The binder covers a largely hydrophobic surface made of several helices and the proline-rich loops beside them. That surface belongs to the fluoride ion transporter CrcB from Triparma, and the binder is a nanobody of 122 residues. All structures and binding effects here come from computation, with none measured.

Target sequence: MIPTALDIAALTVGASFGATTRHVISQHATKSQAFGALHIAKINIIGSLLLGTLAGVNKGATMLPPPAVVPSAVPKFSLIQSLPNPRLTLLLGVGFCGSLTTFSTFSLDMIKLLEAAEYTTCLRYFALNNVGGAAAAGIGYFGAMKLLKRYGAAIASKKV

Starting nanobody: QVQLVETGGGLVQAGGSLRLSCAASGNISEIGSAGWYRQAPGKQRELVAAIWGFDITVYADSVQGRFTISRDNAKNAVYLQMNSLTPEDTAVYFCNARVLLDYDYFYPEDYWGQGTQVTVSS

Here is the predicted structure of the unmutated complex.
């Protein structure tokens, strides 16, 4: 599977925005003298939620009713059925979320906390990133999938 | 690449039964929404039955109560049980399904089968 030029462009745009967003958030956290490692945990949780939601939307889209059972006025209800878009998925998923979140900075932060003998904070930071990230991904995934399934049930005609 | 293959068609006497199967081949995670369509000679293809979401089903008025659609994701298959067949049910039956690829939660696609002939004699 060789990516097209449009696939590469979508990845690049998403990655640029993701990395830039993380950097800007880190600069503001440093300037405000807020706990710097906490902002990385928040970024990883938000990125996991967004990616989970994107995956849940794509999964839920497989469960939407066929066009034949949706009322003829449905173009306004079929905006969700224009998803998933492969390039939007690359832009938002692999690109943006992939660059917004960071395992390397999380890992380095743990080493800095260990050097400072901040063992309790290090443990909490580890749990927040990993448990918080997994929970956020799950909430996004199952929440989006459930909403789309319910939407599909609500818009379907009971007569064909 | 994903392929849908219909089986179970054939010749049957009026009042008889047939079970159509539509199996998906290839690397797929699951079958999502699916439907059976039919096209009689000289007529437009029409929806016969569909299944989606939480196994919500719908049927054309002409087959309501006689046909049953079901889905088995363990076998990646969709079925149409056709009972009390009449000569008016004679057509080529097509399977349509939306599938999700196992490694790519981001790209569901719609597929069509090549069709199977169902002939109901008087």
């Amino acid at each position: 599977m060789i990516p097209t030029a449009l696939d590469i462009a979508a990845l690049t745009v998403g990655a640029s925005f993701g990395a830039t967003t993380r950097h800007v958030i880190s600069q503001h956290a440093t300037k405000s003298q807020a706990f710097g490692a906490l902002h990385i945990a928040k970024i990883n949780i938000i990125g996991s939620l967004l990616l989970g939601t994107l995956a849940g939307v794509n999964k839920g889209a497989t469960m939407l009713p066929p066009p034949a059972v949706v009322p003829s006025a449905v173009p306004k209800f079929s905006l969700i059925q224009s998803l998933p878009n492969p390039r939007l998925t690359l832009l938002l998923g692999v690109g943006f979320c992939g660059s917004l979140t960071t395992f390397s900075t999380f890992s380095l932060d743990m080493i800095k906390l260990l050097e400072a003998a901040e063992y309790t904070t290090c443990l909490r930071y580890f749990a927040l990133n990993n448990v918080g990230g997994a929970a956020a991904a799950g909430i996004g995934y199952f929440g989006a999938m459930k909403l789309l399934k319910r939407y599909g049930a609500a818009i379907a005609s009971k007569k064909v | 690449q994903v392929q849908l293959v219909e089986t179970g068609g054939g010749l049957v006497q009026a009042g008889g039964s047939l079970r159509l199967s539509c199996a998906a081949s290839g690397n797929i995670s699951e079958i999502g929404s699916a439907g059976w369509y039919r096209q009689a000679p000289g007529k437009q293809r029409e929806l016969v039955a569909a299944i989606w979401g939480f196994d919500i089903t719908v049927y054309a008025d002409s087959v309501q109560g006689r046909f049953t659609i079901s889905r088995d994701n363990a076998k990646n298959a969709v079925y149409l049980q056709m009972n009390s067949l009449t000569p008016e049910d004679t057509a080529v039956y097509f399977c349509n399904a939306r599938v999700l690829l196992d490694y790519d939660y981001f790209y569901p696609e719609d597929y069509w089968g090549q069709g199977t002939q169902v002939t109901v004699s008087s």

Numbering runs sequentially along each chain, without an antibody scheme. Every change is in the binder, and each variant is built on and compared with the incumbent, the best design so far.

Does p.Leu100Ile + p.Tyr105His + p.Phe106Glu damage the interface?

Prediction: Yes, binding likely suffers badly. The variant finds no reliable placement. In the starting CDR3, Leu100 rests on target Lys59 and Thr62, and Phe106 on target Ala55. Putting a charge where that ring sits is a plausible cost.

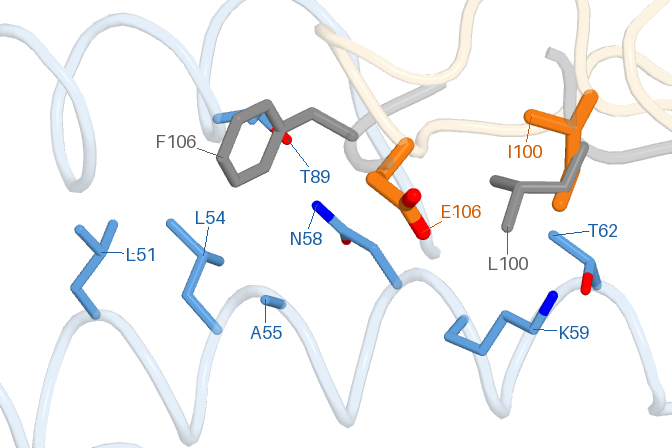
Changes p.Phe106Glu and p.Leu100Ile near target Ala55, Lys59 and Thr62, with old side chains gray, new ones orange and target residues blue. Each close-up shows one of several predicted models, with close polar atoms joined by dashes; the text counts only contacts that most of the models share.

Is p.Trp52Phe + p.Tyr107Pro worth pursuing?

Prediction: No, it should bind worse. In CDR2, Phe52 keeps tryptophan's contacts with target Pro65, Pro66, Val69 and Ala156. Pro107 reaches more of the target than tyrosine does, while binder Phe106 trades target Ala55 for Leu90. These contacts do not explain the decline.

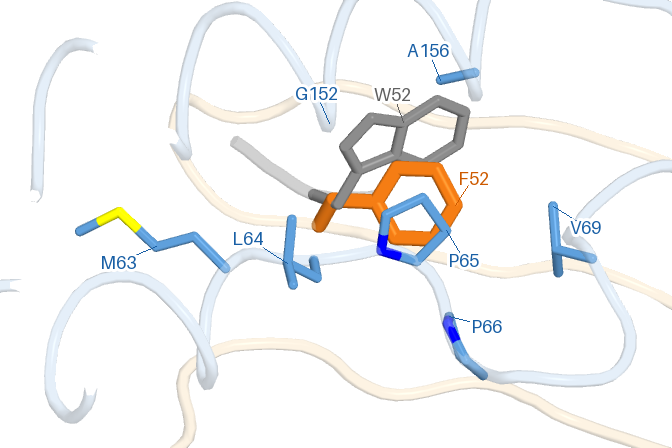
Change p.Trp52Phe beside target Pro65, Pro66, Val69 and Ala156.

Would p.Phe106Trp + p.Pro108Gly lose grip on the target?

Prediction: Yes, its grip would loosen. The larger Trp106 adds target Leu51 and Thr89, but glycine gives up most of proline's contact with target Thr62 and Pro84. Binder Glu30, Leu47 and Ala50 also lose some packing, which may outweigh the gains.

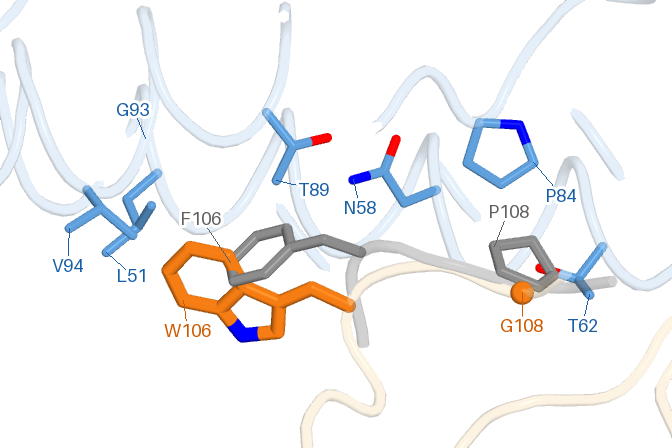
Changes p.Phe106Trp and p.Pro108Gly near target Leu51, Thr62, Pro84 and Thr89.

Rate p.Gly32Ser + p.Ser33Arg + p.Trp52Leu: helps, hurts, or neutral?

Prediction: Hurts greatly. No convincing complex emerges. Ser33 in CDR1 normally hydrogen-bonds to the backbone of target Thr62 and Leu64. A long, charged arginine may fit poorly there, and leucine lacks Trp52's broad face for the target's prolines.

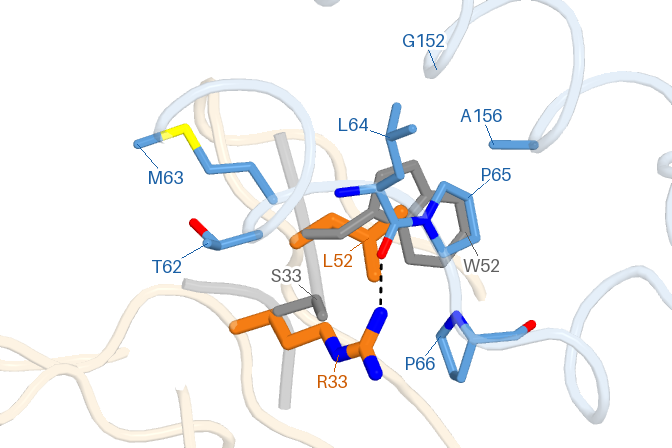
Changes p.Trp52Leu and p.Ser33Arg along target Thr62 to Pro66.

What affinity change is expected for p.Glu30Tyr + p.Val58Leu + p.Tyr105Asp?

Prediction: A decrease. The binding geometry is uncertain, so new contacts cannot be read. Tyrosine cannot reproduce Glu30's salt bridge with target Lys59, one possible cause, and leucine may disturb Val58's fit against target Val69 and Val160.

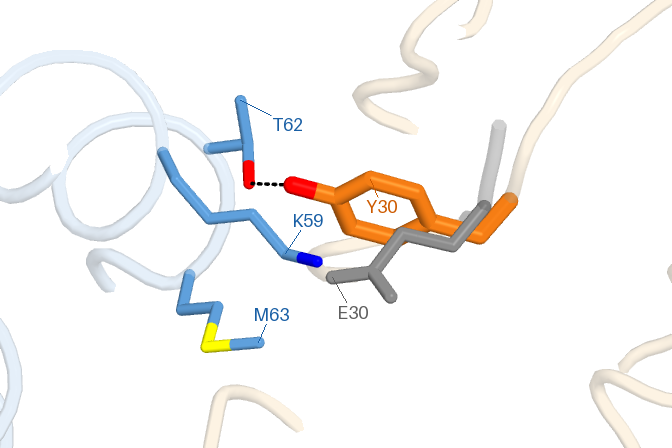
Change p.Glu30Tyr beside target Lys59, Thr62 and Met63.

Does p.Ser33Tyr + p.Tyr107Pro + p.Pro108Gly harm the interface?

Prediction: No, it likely benefits binding. Tyr33 keeps the backbone hydrogen bond with target Thr62 and lays its ring against Leu64, Pro65 and Pro66, a natural pairing of aromatic and proline rings. Pro107 extends from target Pro86 to Asn58 and Pro84, while Gly108 loses steady contact. The binder shifts, bringing its Phe54 onto target Met63. The CDR3 changes each appeared in a losing variant, so tyrosine or the combination may be responsible. All three are carried forward.

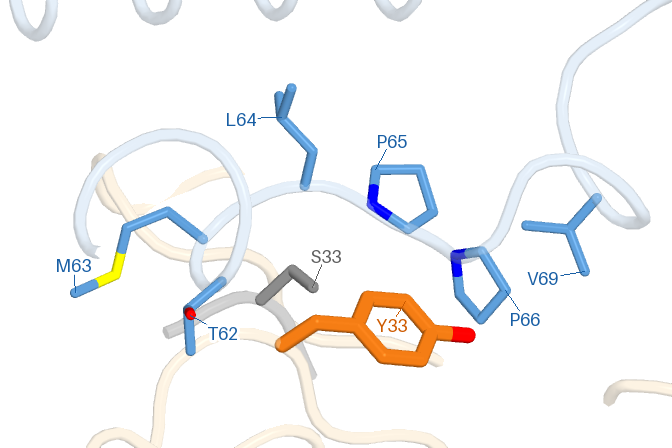
Change p.Ser33Tyr beside target Thr62, Leu64, Pro65 and Pro66.

Is p.Trp52Phe + p.Tyr105Leu worth pursuing?

Prediction: Yes, it should bind better. Leu105 retains target Ala55 and the backbone hydrogen bond to Asn58, and adds Leu51, Leu54 and Thr89. Its branched, nonpolar side chain seems to suit these helices. Phe52 exchanges target Ala156 for Leu64, and binder Val58 picks up Ala156. Neither change is tested alone, and both enter the incumbent.

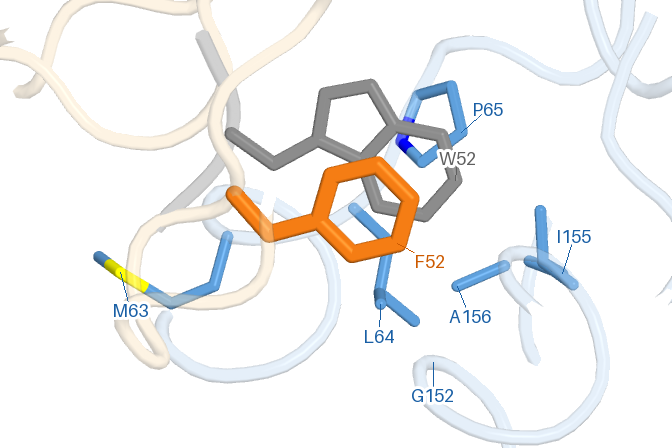
Change p.Trp52Phe among target Leu64, Pro65, Gly152 and Ile155.

Would p.Phe54Leu + p.Phe106Met lose its hold?

Prediction: Yes, its hold would loosen sharply. Phe54 in CDR2 nestles among target Met63, Leu64, Met145, Leu148 and Lys149, whereas leucine only grazes Lys149. Met106 keeps target Pro86, Thr89 and Leu90 but misses Val94. The vacated patch around position 54 looks like the larger loss.

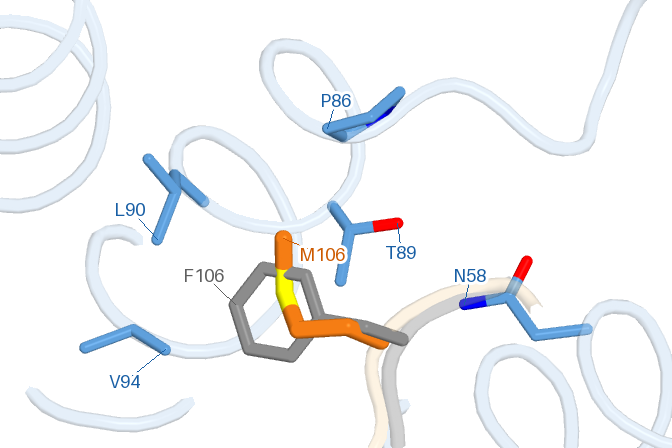
Change p.Phe106Met near target Pro86, Thr89, Leu90 and Val94.

Rate p.Phe54Met + p.Tyr59Ile: helps, hurts, or neutral?

Prediction: Hurts greatly. Binder position 59 has no lasting target contact with either side chain. Met54, like leucine, merely brushes target Lys149, suggesting that this patch needs the ring's shape as well as hydrophobicity.

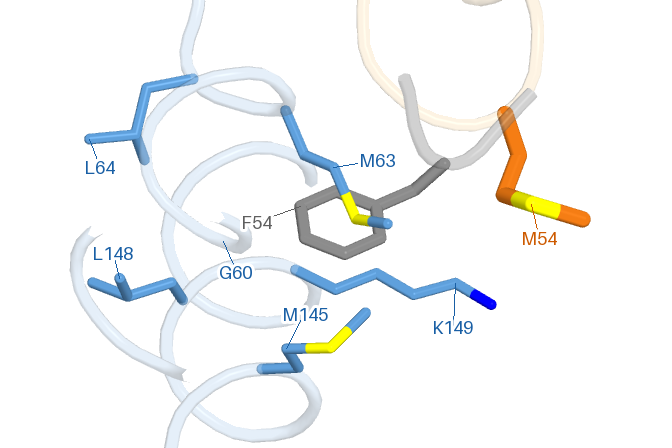
Change p.Phe54Met among target Met63, Leu64, Met145, Leu148 and Lys149.

How should affinity respond to p.Tyr33Thr + p.Pro107Phe?

Prediction: With a large decrease. Thr33 touches only target Met63, losing tyrosine's packing and the backbone bond with Thr62. Phe107 abandons proline's seat on target Asn58 and Pro84 to Pro86. Either loss could account for the result.

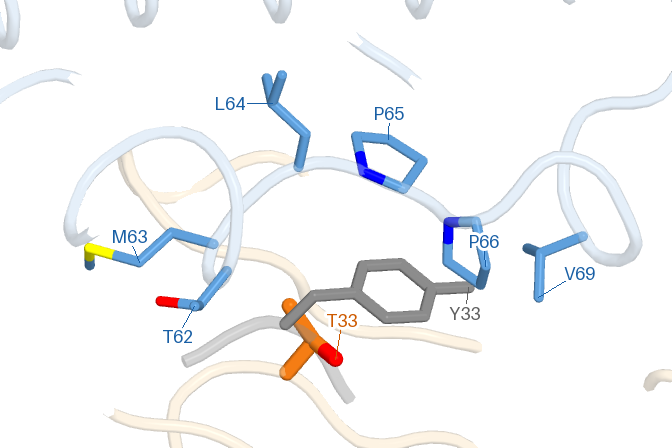
Change p.Tyr33Thr along target Thr62 to Pro66.

Does p.Phe54Glu + p.Gly108Leu damage the interface?

Prediction: Yes, binding likely suffers severely. Glu54 all but leaves the hydrophobic patch, where a charge would be costly to bury. Leu108 gains packing on target Ala61, Thr62 and Pro84, but the binder moves, and its positions 33 and 108 both lose their hydrogen bonds with target Thr62.

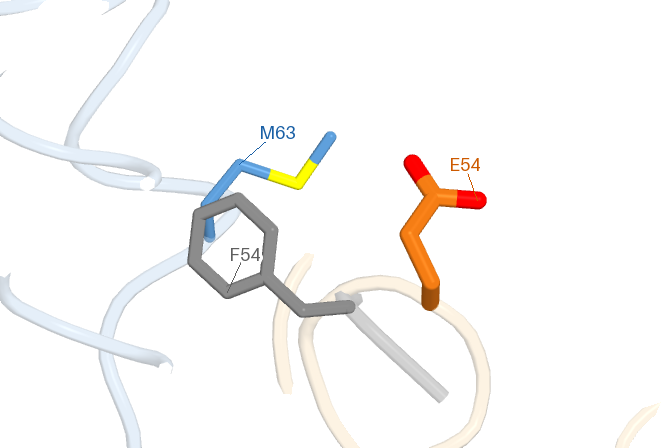
Change p.Phe54Glu near target Met63, with the old binder laid onto the new pose.

Is p.Tyr33Phe + p.Leu100Ile + p.Phe106Met worth pursuing?

Prediction: No, it should bind worse. Phe33 and Ile100 preserve their predecessors' contacts, while Met106 lets go of target Pro86 and Val94. That points to the missing ring at 106, though tyrosine's hydroxyl or leucine's shape could also matter.

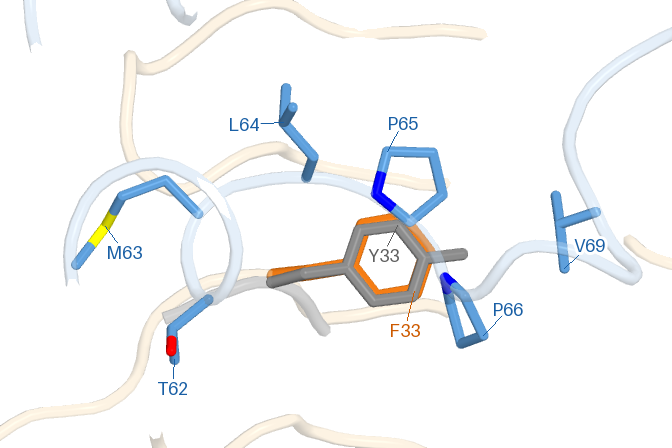
Change p.Tyr33Phe beside target Leu64, Pro65 and Pro66.

Would p.Glu30Ser + p.Pro107Tyr lose grip?

Prediction: Yes, its grip would loosen greatly. Ser30 forfeits the salt bridge with target Lys59, and Tyr107 loses target Asn58 and Asn85. Binder Leu105 also slips off target Leu51 and Ala55, hinting that the rigid proline positions its CDR3 neighbours.

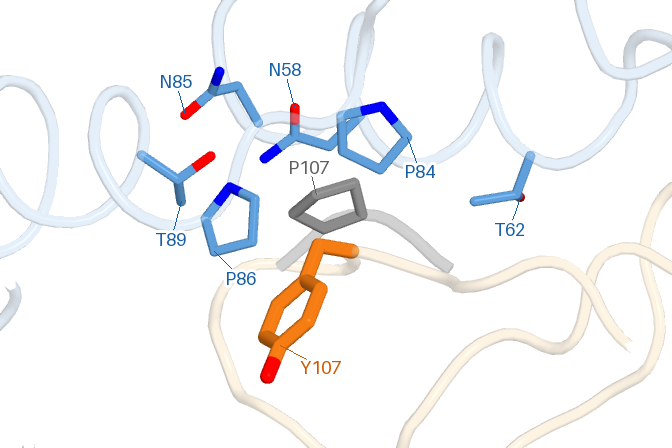
Change p.Pro107Tyr near target Asn58 and Pro84 to Pro86.

Rate p.Tyr33Trp + p.Gly108Ser: helps, hurts, or neutral?

Prediction: Hurts badly. Trp33 keeps the backbone bond and target Pro66 but loses Leu64 and Pro65, perhaps because it is too bulky. Ser108 lacks the backbone hydrogen bond to target Thr62 that glycine makes in the incumbent.

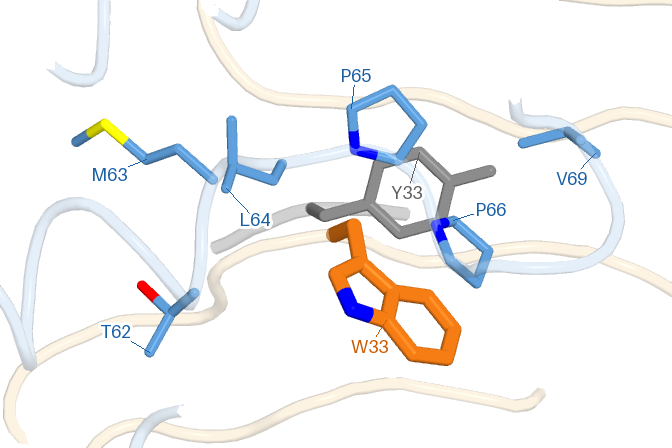
Change p.Tyr33Trp beside target Thr62, Leu64, Pro65 and Pro66.

What affinity change is expected for p.Tyr33Leu + p.Tyr59Gly + p.Asp104Ile?

Prediction: A large decrease. The binder has no dependable position on the target. Of the residues replaced, only Tyr33 makes steady contact, so its lost ring is a suspect, although glycine at 59 might also destabilize the nanobody.

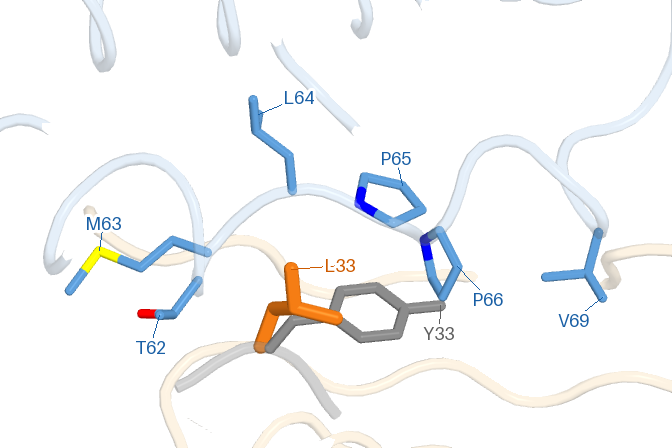
Change p.Tyr33Leu along target Thr62 to Pro66.

Does p.Tyr103Arg + p.Asp104Gln harm the interface?

Prediction: No, binding likely holds about level. Neither original CDR3 residue engages the target steadily. Arg103 stays clear too, and Gln104 only skims target Ala55, which probably explains the tolerance. The incumbent stays.

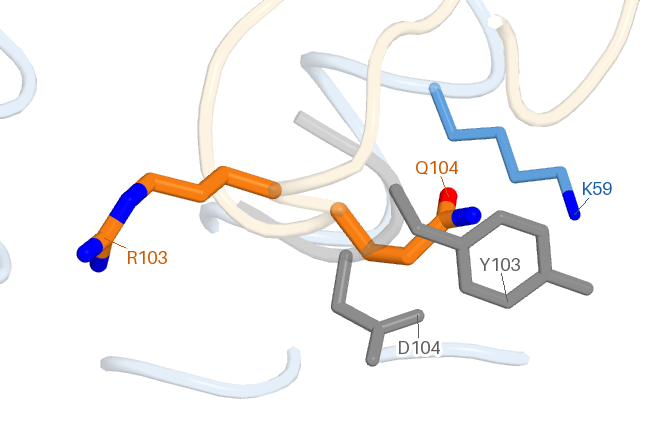
Changes p.Asp104Gln and p.Tyr103Arg, shown with target Lys59.

Is p.Val58Lys + p.Leu105Gly + p.Pro107Phe worth pursuing?

Prediction: No, it should bind far worse. Its placement is unreliable, so causes are tentative. Glycine removes Leu105's hydrophobic side chain, phenylalanine removes proline's constraint on CDR3, and lysine brings a charge where Val58 meets target Ala156.

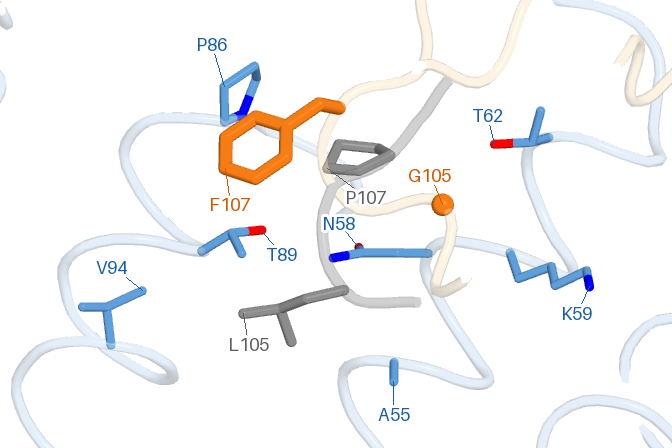
Changes p.Leu105Gly and p.Pro107Phe near target Ala55, Asn58 and Pro86, with the variant laid onto the earlier design's pose.

Would p.Asp104Tyr + p.Phe106Tyr lose its hold?

Prediction: Yes, its hold would loosen sharply. Tyr104 scarcely reaches the target, and Tyr106 loses all of phenylalanine's steady contacts with target Pro86, Thr89, Leu90 and Val94. The added hydroxyl may be unwelcome in this mostly nonpolar site. Binder Gly108 also loses its hydrogen bond.

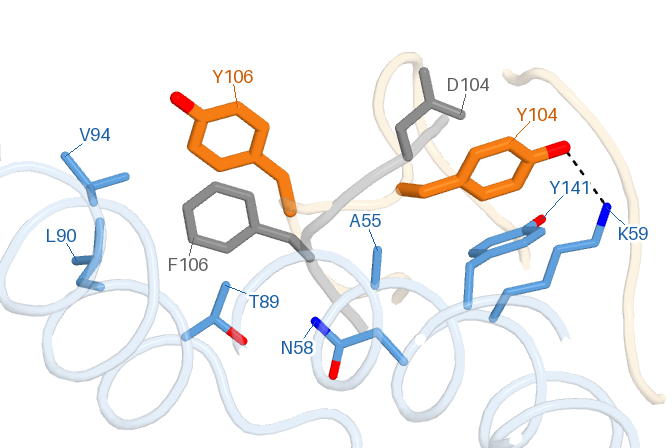
Changes p.Phe106Tyr and p.Asp104Tyr near target Ala55, Asn58, Thr89, Leu90 and Val94.

Which design comes out best?

Prediction: The one carrying p.Ser33Tyr + p.Trp52Phe + p.Tyr105Leu + p.Tyr107Pro + p.Pro108Gly. It is expected to bind far better than the start, with moderate confidence in its modelled interface.

Final nanobody: QVQLVETGGGLVQAGGSLRLSCAASGNISEIGYAGWYRQAPGKQRELVAAIFGFDITVYADSVQGRFTISRDNAKNAVYLQMNSLTPEDTAVYFCNARVLLDYDLFPGEDYWGQGTQVTVSS

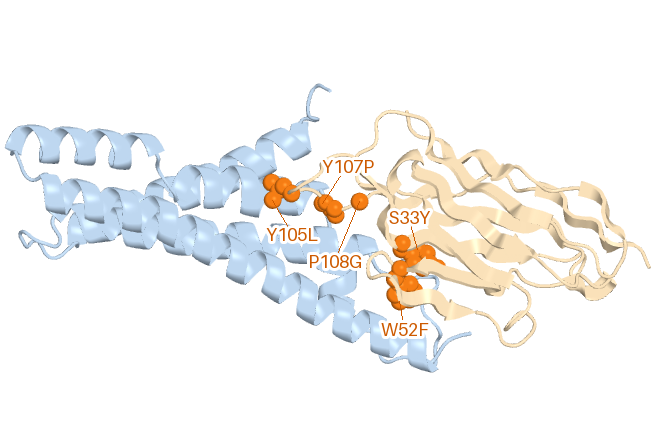
The whole final complex, with the target pale blue, the binder pale orange and side chains that differ from the start as orange spheres.

What does this target want from a binder?

The predictions favor closely fitted hydrophobic side chains, though every variant combines changes, so individual roles are inferred. Binder Tyr33 and Phe52 cover the target's loop at Leu64 and Pro65, and binder Phe54 fills the patch between target Met63 and Leu148. In CDR3, the favored run is Leu105 against target Leu51, Leu54 and Ala55, Phe106 against target Leu90 and Val94, then rigid Pro107 and small Gly108. Polar support includes backbone hydrogen bonds with target Asn58, Thr62 and Met63, and salt bridges from binder Glu30 and Asp61 to target Lys59 and Lys159, respectively.

The predictions argue against replacing the phenylalanines at binder positions 54 and 106, shrinking or enlarging Tyr33, putting aromatics at 107, and placing charges on the hydrophobic patches. Positions 103 and 104 appear to tolerate polar replacements, with no expected gain.